The starting design was a 65-residue minibinder that laid two helices across a face made mostly of β-strands. Its target was a putative tail fiber protein from Eubacterium, containing a gp53-like C-terminal domain.

Target sequence: MGSTIKRPFRTFNGADWDTHYFDTSEDMIKSGWVQSLGEARCYRKLPGGQIYIFGYGDLTTNASGTATQTITLPIAFPNKFVSLTDGIYEIGDSTWTVGQLILMKVGLSQVKIVINGAAPNKIFRVSFEAKGY

Starting binder: SEQIEELLGYLEKYSGYLIYYLKEFKKNKGSSKEAKYYFRMAKNYAIVVEAILEVLFDNIEHELQ

Structure prediction before any mutation:
């Protein structure tokens, strides 16, 4: 594979050189994305400083249908943990119910998950999307 | 603090359920089957309340520093 060569396009204006930048698509700009993509813990830093974190945790309910877990985010938000959204399903069962699913922000770097009113002794996958800066 | 206000809302709601089931347990102490059910439900909501309190106290302690 050959090397990448970066050169500005410049035109002379009579006294100095003007640098021109072309309108581009994402495919034409190969840098600028800071991200980590894993199975259950992912993040992407967006232009302007926004951070998008997403993933899941697996929780096994006890004999009464309750589970709790604290998940550490793959990175901490430097300034503010703005929003948190979720989803849930039972692994291996298409007919599942949950009375309550609660996700709580813990500082800038963690999420607390509570499941209640679910089938006992079952594995539930809780997905999350956290946004902040 | 917006996060603390949200947690107080959760606390009010789920502590209400905890108290409700404890009161139902007390009313039904003469029936072993019903008393066991209400106590089990109370224990479940105690777990929910405990989780909420843990996060709430973490937030309060952070603000006091």
């Amino acid at each position: 594979m050959g090397s990448t060569i970066k050169r500005p396009f410049r035109t002379f204006n009579g006294a100095d050189w003007d640098t021109h930048y072309f309108d581009t698509s994402e495919d034409m700009i190969k840098s600028g994305w800071v991200q980590s993509l894993g199975e259950a813990r992912c993040y992407r830093k967006l232009p302007g400083g926004q951070i998008y974190i997403f993933g899941y945790g697996d929780l096994t309910t006890n004999a009464s249908g309750t589970a709790t877990q604290t998940i550490t985010l793959p990175i901490a938000f430097p300034n503010k943990f703005v929003s948190l959204t979720d989803g849930i399903y039972e692994i291996g069962d298409s007919t599942w119910t949950v009375g309550q699913l609660i996700l709580m922000k813990v500082g800038l770097s963690q999420v607390k998950i509570v499941i209640n009113g679910a089938a006992p002794n079952k594995i539930f996958r809780v997905s999350f999307e956290a946004k902040g800066y | 603090s917006e996060q603390i206000e949200e947690l107080l809302g959760y606390l009010e709601k789920y502590s209400g359920y905890l108290i409700y089931y404890l009161k139902e347990f007390k009313k039904n102490k003469g029936s072993s089957k019903e008393a066991k059910y209400y106590f089990r439900m109370a224990k479940n909501y105690a777990i929910v309340v405990e989780a909420i309190l843990e996060v709430l106290f973490d937030n309060i302690e952070h603000e006091l520093q």

Every structure and every effect on binding here came from a computer prediction, and none was measured.

On the binder's first helix, Gln3 hydrogen-bonded to the backbone of target Lys105, while Leu7, Tyr10 and Tyr14 between them covered target Met104, Ile102 and Gln100. On the second, Val48, Ile52 and Val55 lay along target Asn116, Val114, Met104, Val106 and Lys112, and Ile47 rested on target Thr66. Around this fairly hydrophobic centre, Asn44 hydrogen-bonded to the backbone of target Ser64, Tyr45 hydrogen-bonded to target Gln100, and Glu54 formed a salt bridge with target Lys112.

The first trial changed binder tyrosine 10 to leucine, and the computed result was tighter binding. The tyrosine had touched target Ile102 and Met104, whereas the leucine at this stage held only the methionine, and binder Gln3 lost its backbone hydrogen bond. Those losses did not explain the gain, though a compact aliphatic side chain may have suited the patch better than a bulky phenol. This became the working design.

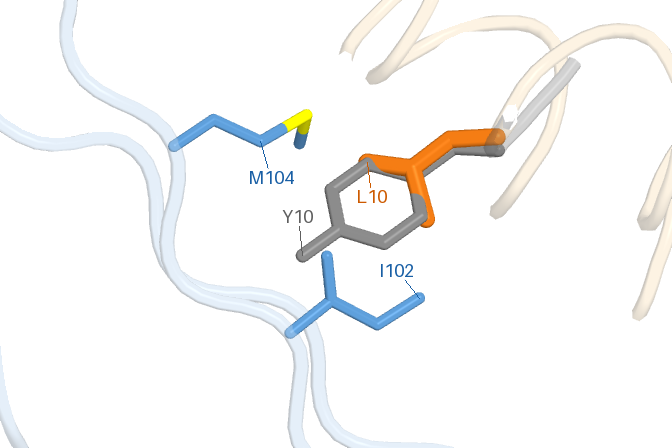
Binder tyrosine 10 to leucine, with the old side chain in gray, the new one in orange, and target Ile102 and Met104 in blue. Here and below, any dashes link polar atoms that lie close in one sampled model; the text goes by what most predictions agree on, which may be fewer bonds.

Next, tyrosine 14 to serine, tyrosine 45 to leucine and alanine 51 to isoleucine gave a binder predicted to be on par with the working design. Ser14 let go of target Gln100 and Ile102, and Leu45 only grazed that glutamine. In exchange, Ile51 settled against target Thr68, Lys112 and Val114, and the binder's N-terminus picked up polar bonds to target Lys80, Lys105 and Gly107. Gains and losses may have cancelled, and the mutations were not kept.

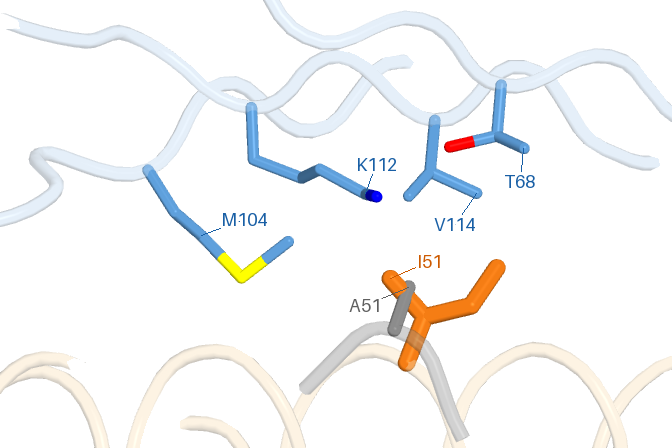
Binder alanine 51 to isoleucine, with target Thr68, Met104, Lys112 and Val114.

The binder with leucine 10 to valine, asparagine 44 to isoleucine, tyrosine 45 to threonine and valine 48 to histidine was predicted to grip far less tightly. It could not be placed reliably, so its new contacts were unknown. The original residues had touched target Met104, Ser64, Thr66, Gln100 and Asn116. Disturbing so much of the interface at once was plausibly the trouble, but no single mutation could be blamed.

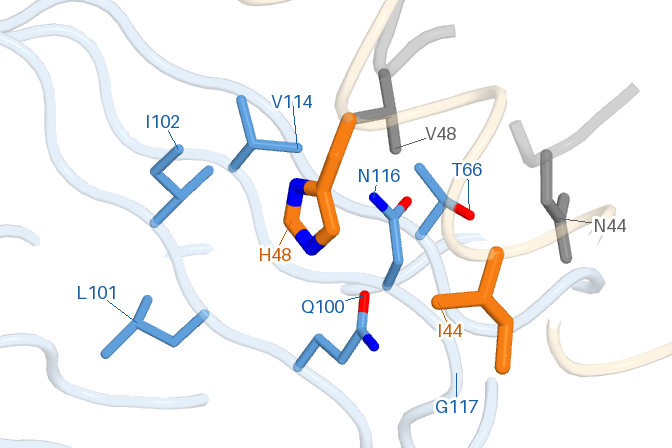
Binder valine 48 to histidine and asparagine 44 to isoleucine, with target Thr66, Gln100, Leu101, Ile102, Val114, Asn116 and Gly117.

Given binder lysine 26 to alanine, binding was expected to improve. Neither side chain at this first-helix position had a lasting contact with the target, so the interface offered no explanation. Alanine favours helices and may have steadied the binder's own fold. The mutation was carried forward.

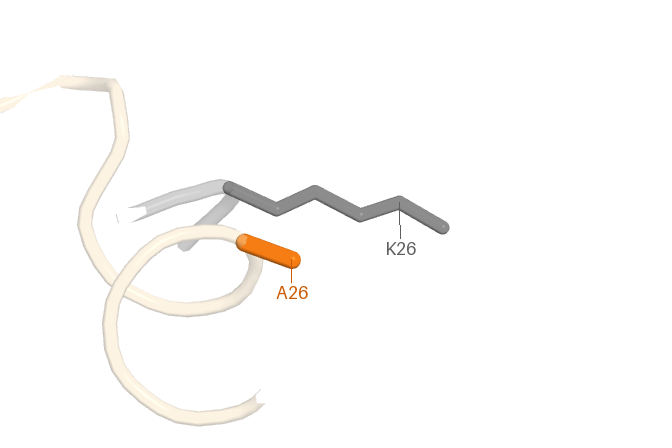
Binder lysine 26 to alanine, with no target residue near enough to draw.

With binder histidine 62 to asparagine, the modelled interaction was disfavoured. Near the end of the second helix, the histidine ring had leaned on the target loop at Gly107 and Leu108. Asparagine lost that contact, and binder Asn59 also lost its hydrogen bonds to the backbone of target Lys105 and Gly107. The ring probably helped seat this end of the helix, and it stayed.

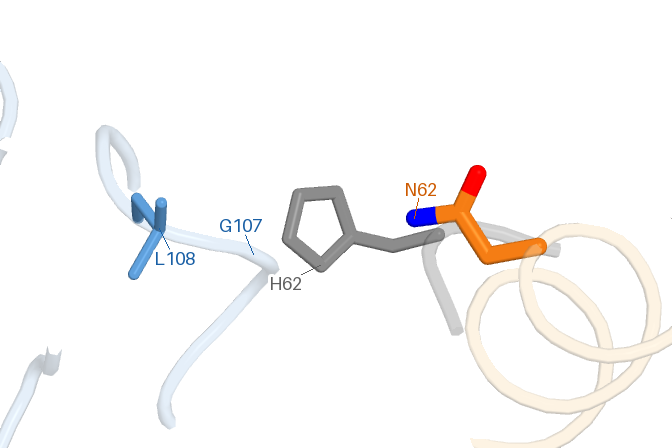
Binder histidine 62 to asparagine, with target Gly107 and Leu108.

For binder asparagine 59 to histidine, the calculation gave weaker binding. The asparagine amide had bridged the backbones of target Lys105 and Gly107. Histidine kept only the first bond, and binder His62 slipped off target Gly107. A small amide that can both donate and accept hydrogen bonds seemed to match this exposed backbone better than a ring did, and Asn59 was retained.

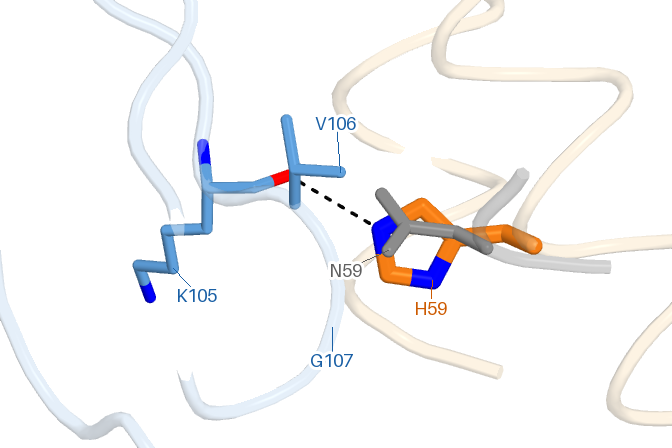
Binder asparagine 59 to histidine, with target Lys105, Val106 and Gly107.

Leucine 7 to threonine, alanine 46 to lysine and aspartate 58 to alanine together made a better predicted binder than the working design. Thr7 gave up the contact with target Met104, position 46 remained off the interface, and position 58 still only brushed target Val106. The new bonds appeared elsewhere: binder Glu2 and Glu6 formed salt bridges with target Lys80 and Lys105, respectively, and Gln3 bonded to the backbone of target Gly107. The first helix may have settled differently, though the mutation responsible was not isolated. All three were kept.

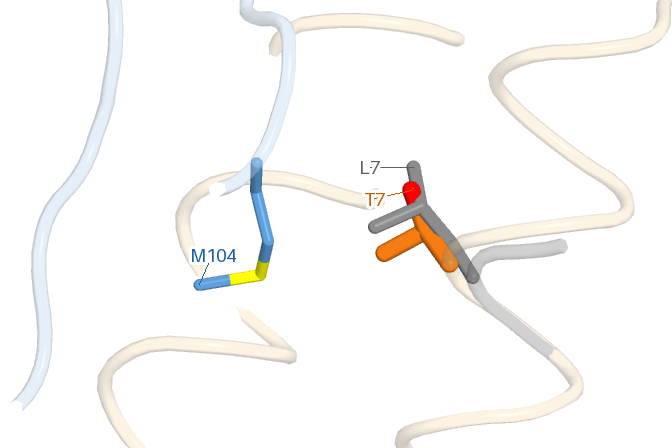
Binder leucine 7 to threonine, with target Met104.

The glutamate 54 to isoleucine form of the binder held the target less tightly in the prediction. Glutamate had paired with target Lys112, while isoleucine found no stable partner. A hydrocarbon side chain offers nothing to a lysine's charged tip, which likely accounted for the loss. The working design kept Glu54.

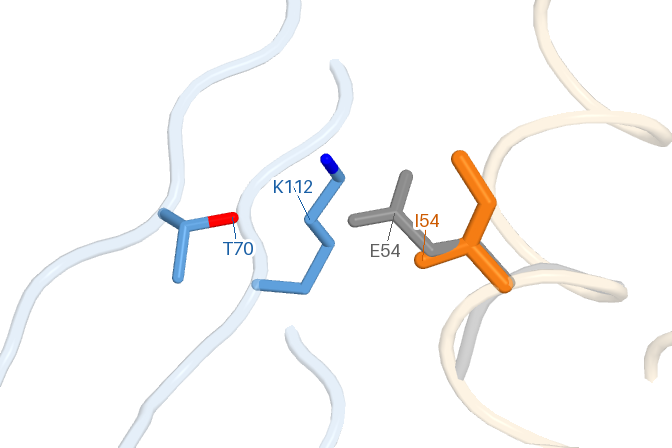
Binder glutamate 54 to isoleucine, with target Thr70 and Lys112.

Given glycine 9 to aspartate, phenylalanine 25 to alanine, phenylalanine 39 to lysine and methionine 41 to glutamine in the binder, the model expected improved binding. None of these positions engaged the target before or after, so contacts did not account for it. Replacing a flexible glycine within a helix and removing greasy side chains may have benefited the binder itself. The whole set joined the working design.

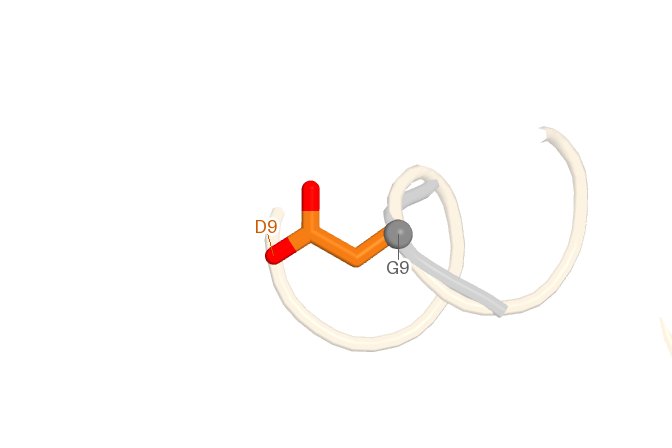
Binder glycine 9 to aspartate, with no target residue close enough to show.

Under the combination of binder glutamine 3 to threonine, alanine 51 to leucine, isoleucine 52 to leucine and asparagine 59 to phenylalanine, the predicted interaction was strongly disfavoured. No trustworthy bound arrangement emerged. Gln3 and Asn59 had both bonded to the target backbone, Ile52 had pressed on target Met104, and Ala51 had sat just beside it. Losing both amides while reshaping the centre was a plausible cause, and the set was dropped.

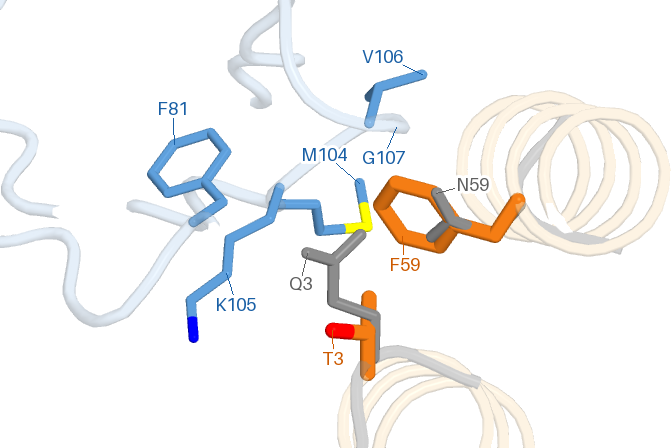
Binder glutamine 3 to threonine and asparagine 59 to phenylalanine, overlaid on the earlier design's pose, with target Phe81, Met104, Lys105, Val106 and Gly107.

Binder valine 48 to serine was computed to weaken binding. Valine had nestled against target Val114 and Asn116, whereas serine hydrogen-bonded to target Gln100 and Asn116. Binder Asn44 shifted toward target Asn116, losing its hold on the target's Ser64 backbone and Thr66, and binder Leu10 lost a contact it had by then made with target Ile102. The new hydrogen bonds apparently did not repay the lost packing, so valine stayed.

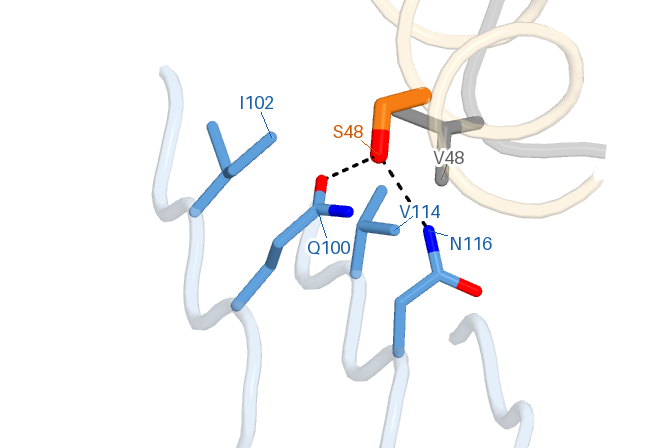
Binder valine 48 to serine, with target Gln100, Ile102, Val114 and Asn116.

Glutamine 3 to tyrosine was predicted to make a poorer binder than the working design. Glutamine had lain along target Lys105 and bonded to the backbone of target Gly107. Tyrosine spread over target Phe81, Lys105, Gly107 and Leu108 and bonded to the phenylalanine's backbone instead. The broader footprint did not explain the decline, although the original bond may have mattered more than added surface. Gln3 was retained.

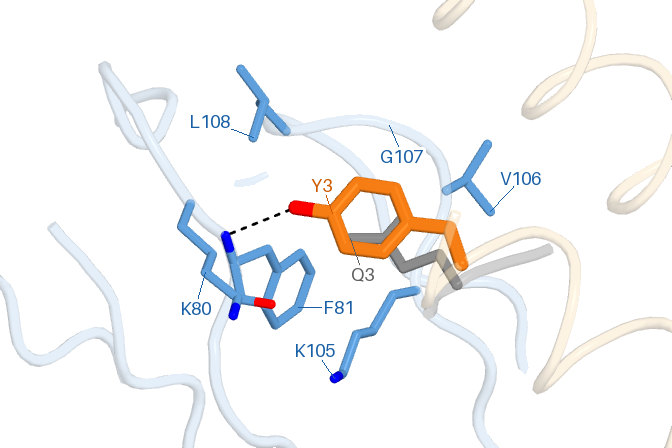
Binder glutamine 3 to tyrosine, with target Lys80, Phe81, Lys105, Val106, Gly107 and Leu108.

The glutamate 54 to glutamine form of the binder was modelled as gripping about as tightly as the working design. The salt bridge with target Lys112 became a hydrogen bond to the same residue. Set beside the isoleucine trial, this suggested that the lysine needed a polar partner but not necessarily a charged one. With nothing gained, glutamate remained.

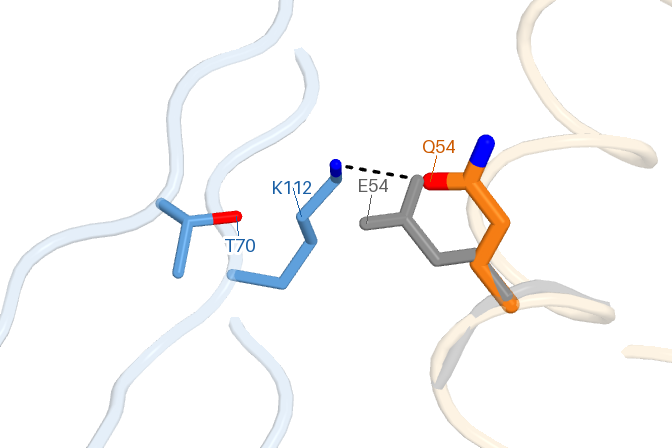
Binder glutamate 54 to glutamine, with target Thr70 and Lys112.

With binder glutamate 6 to aspartate, tyrosine 14 to threonine and asparagine 44 to arginine, the expected binding diminished. The shorter Asp6 no longer reached target Lys105, Thr14 lost target Gln100 and Ile102, and binder Tyr45 also came away from that glutamine. Arg44 still held the target's Ser64 backbone and Thr66. Lost reach on the first helix was a reasonable suspect, but the mutations were not tested separately, and none was kept.

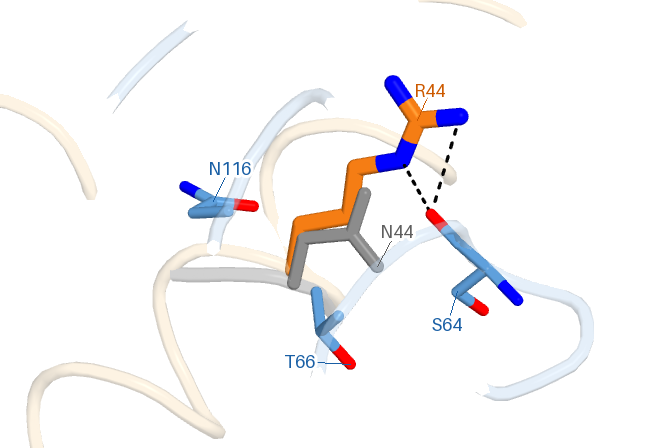
Binder asparagine 44 to arginine, with target Ser64, Thr66 and Asn116.

In the binder carrying glutamine 3 to valine, arginine 40 to serine and valine 55 to isoleucine, the computed interaction was heavily disfavoured. Its placement was too uncertain to read contacts from. Arg40 had only skimmed target Ser64, but Gln3 had bonded to target Gly107, and Val55 had fitted among target Met104, Val106 and Lys112. A missing hydrogen bond or crowding at position 55 could have contributed. The working design was unchanged.

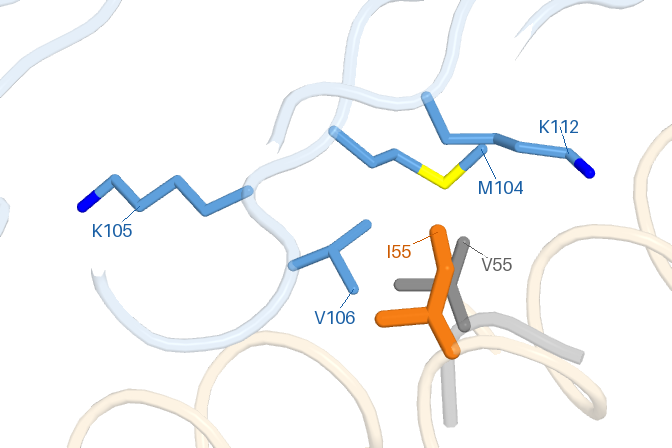
Binder valine 55 to isoleucine, with target Met104, Lys105, Val106 and Lys112.

For binder isoleucine 47 to valine, isoleucine 52 to glutamine and glutamate 54 to leucine, the prediction was much weaker binding. Again there was no dependable picture of the complex. Ile47 had made only glancing contacts, while Ile52 had covered target Met104 and Glu54 had paired with target Lys112. Offering a polar group to the methionine and a hydrocarbon to the lysine probably mismatched both, and the set was discarded.

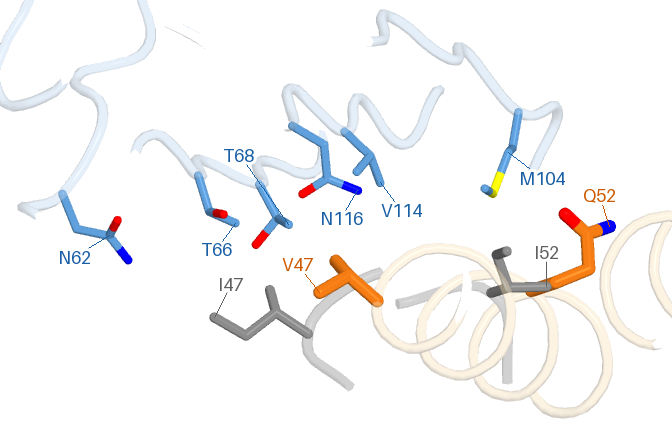
Binder isoleucine 47 to valine and isoleucine 52 to glutamine, with target Asn62, Thr66, Thr68, Met104, Val114 and Asn116.

The best design overall came from the ninth trial and was predicted to bind far better than the start, with a confidently modelled interface. Its new residues were Thr7, Asp9, Leu10, Ala25, Ala26, Lys39, Gln41, Lys46 and Ala58.

Final binder: SEQIEETLDLLEKYSGYLIYYLKEAAKNKGSSKEAKYYKRQAKNYKIVVEAILEVLFANIEHELQ

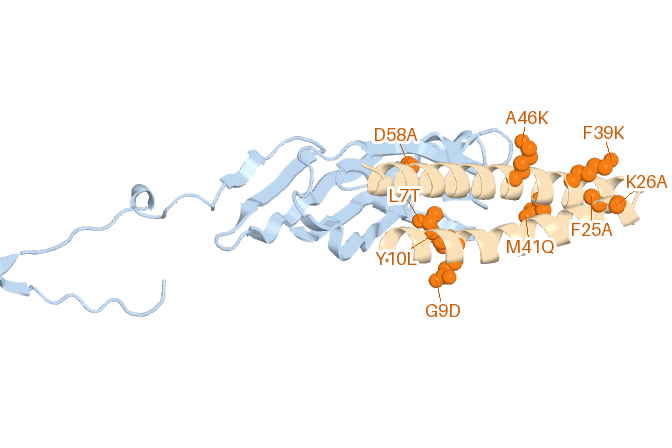
The whole final complex, with the target in pale blue, the binder in pale orange, and side chains that differ from the start as orange spheres.

Taken together, the predictions favoured a binder with a compact aliphatic centre: Leu10, Val48, Ile52 and Val55 over target Ile102, Met104, Val106 and Val114. At one end they favoured amides at binder positions 3 and 59 for the backbone around target Gly107, with His62 against the same loop. The target's lysines were met by polar partners, namely binder Glu2 for Lys80, Glu6 for Lys105, and glutamate or glutamine at 54 for Lys112. At the other end, the best design kept Tyr14 and Tyr45 on target Gln100 and Asn44 on target Ser64, although those positions were only ever changed in groups.

The predictions argued against serine at binder position 48, a hydrophobic residue at 54, rings in place of the amides at 3 and 59, and asparagine at 62. The largest predicted losses followed changes to several interface residues at once, while most of the retained mutations lay away from the target. The favoured route was therefore to preserve the hydrophobic centre and its polar rim while refining the rest of the helices.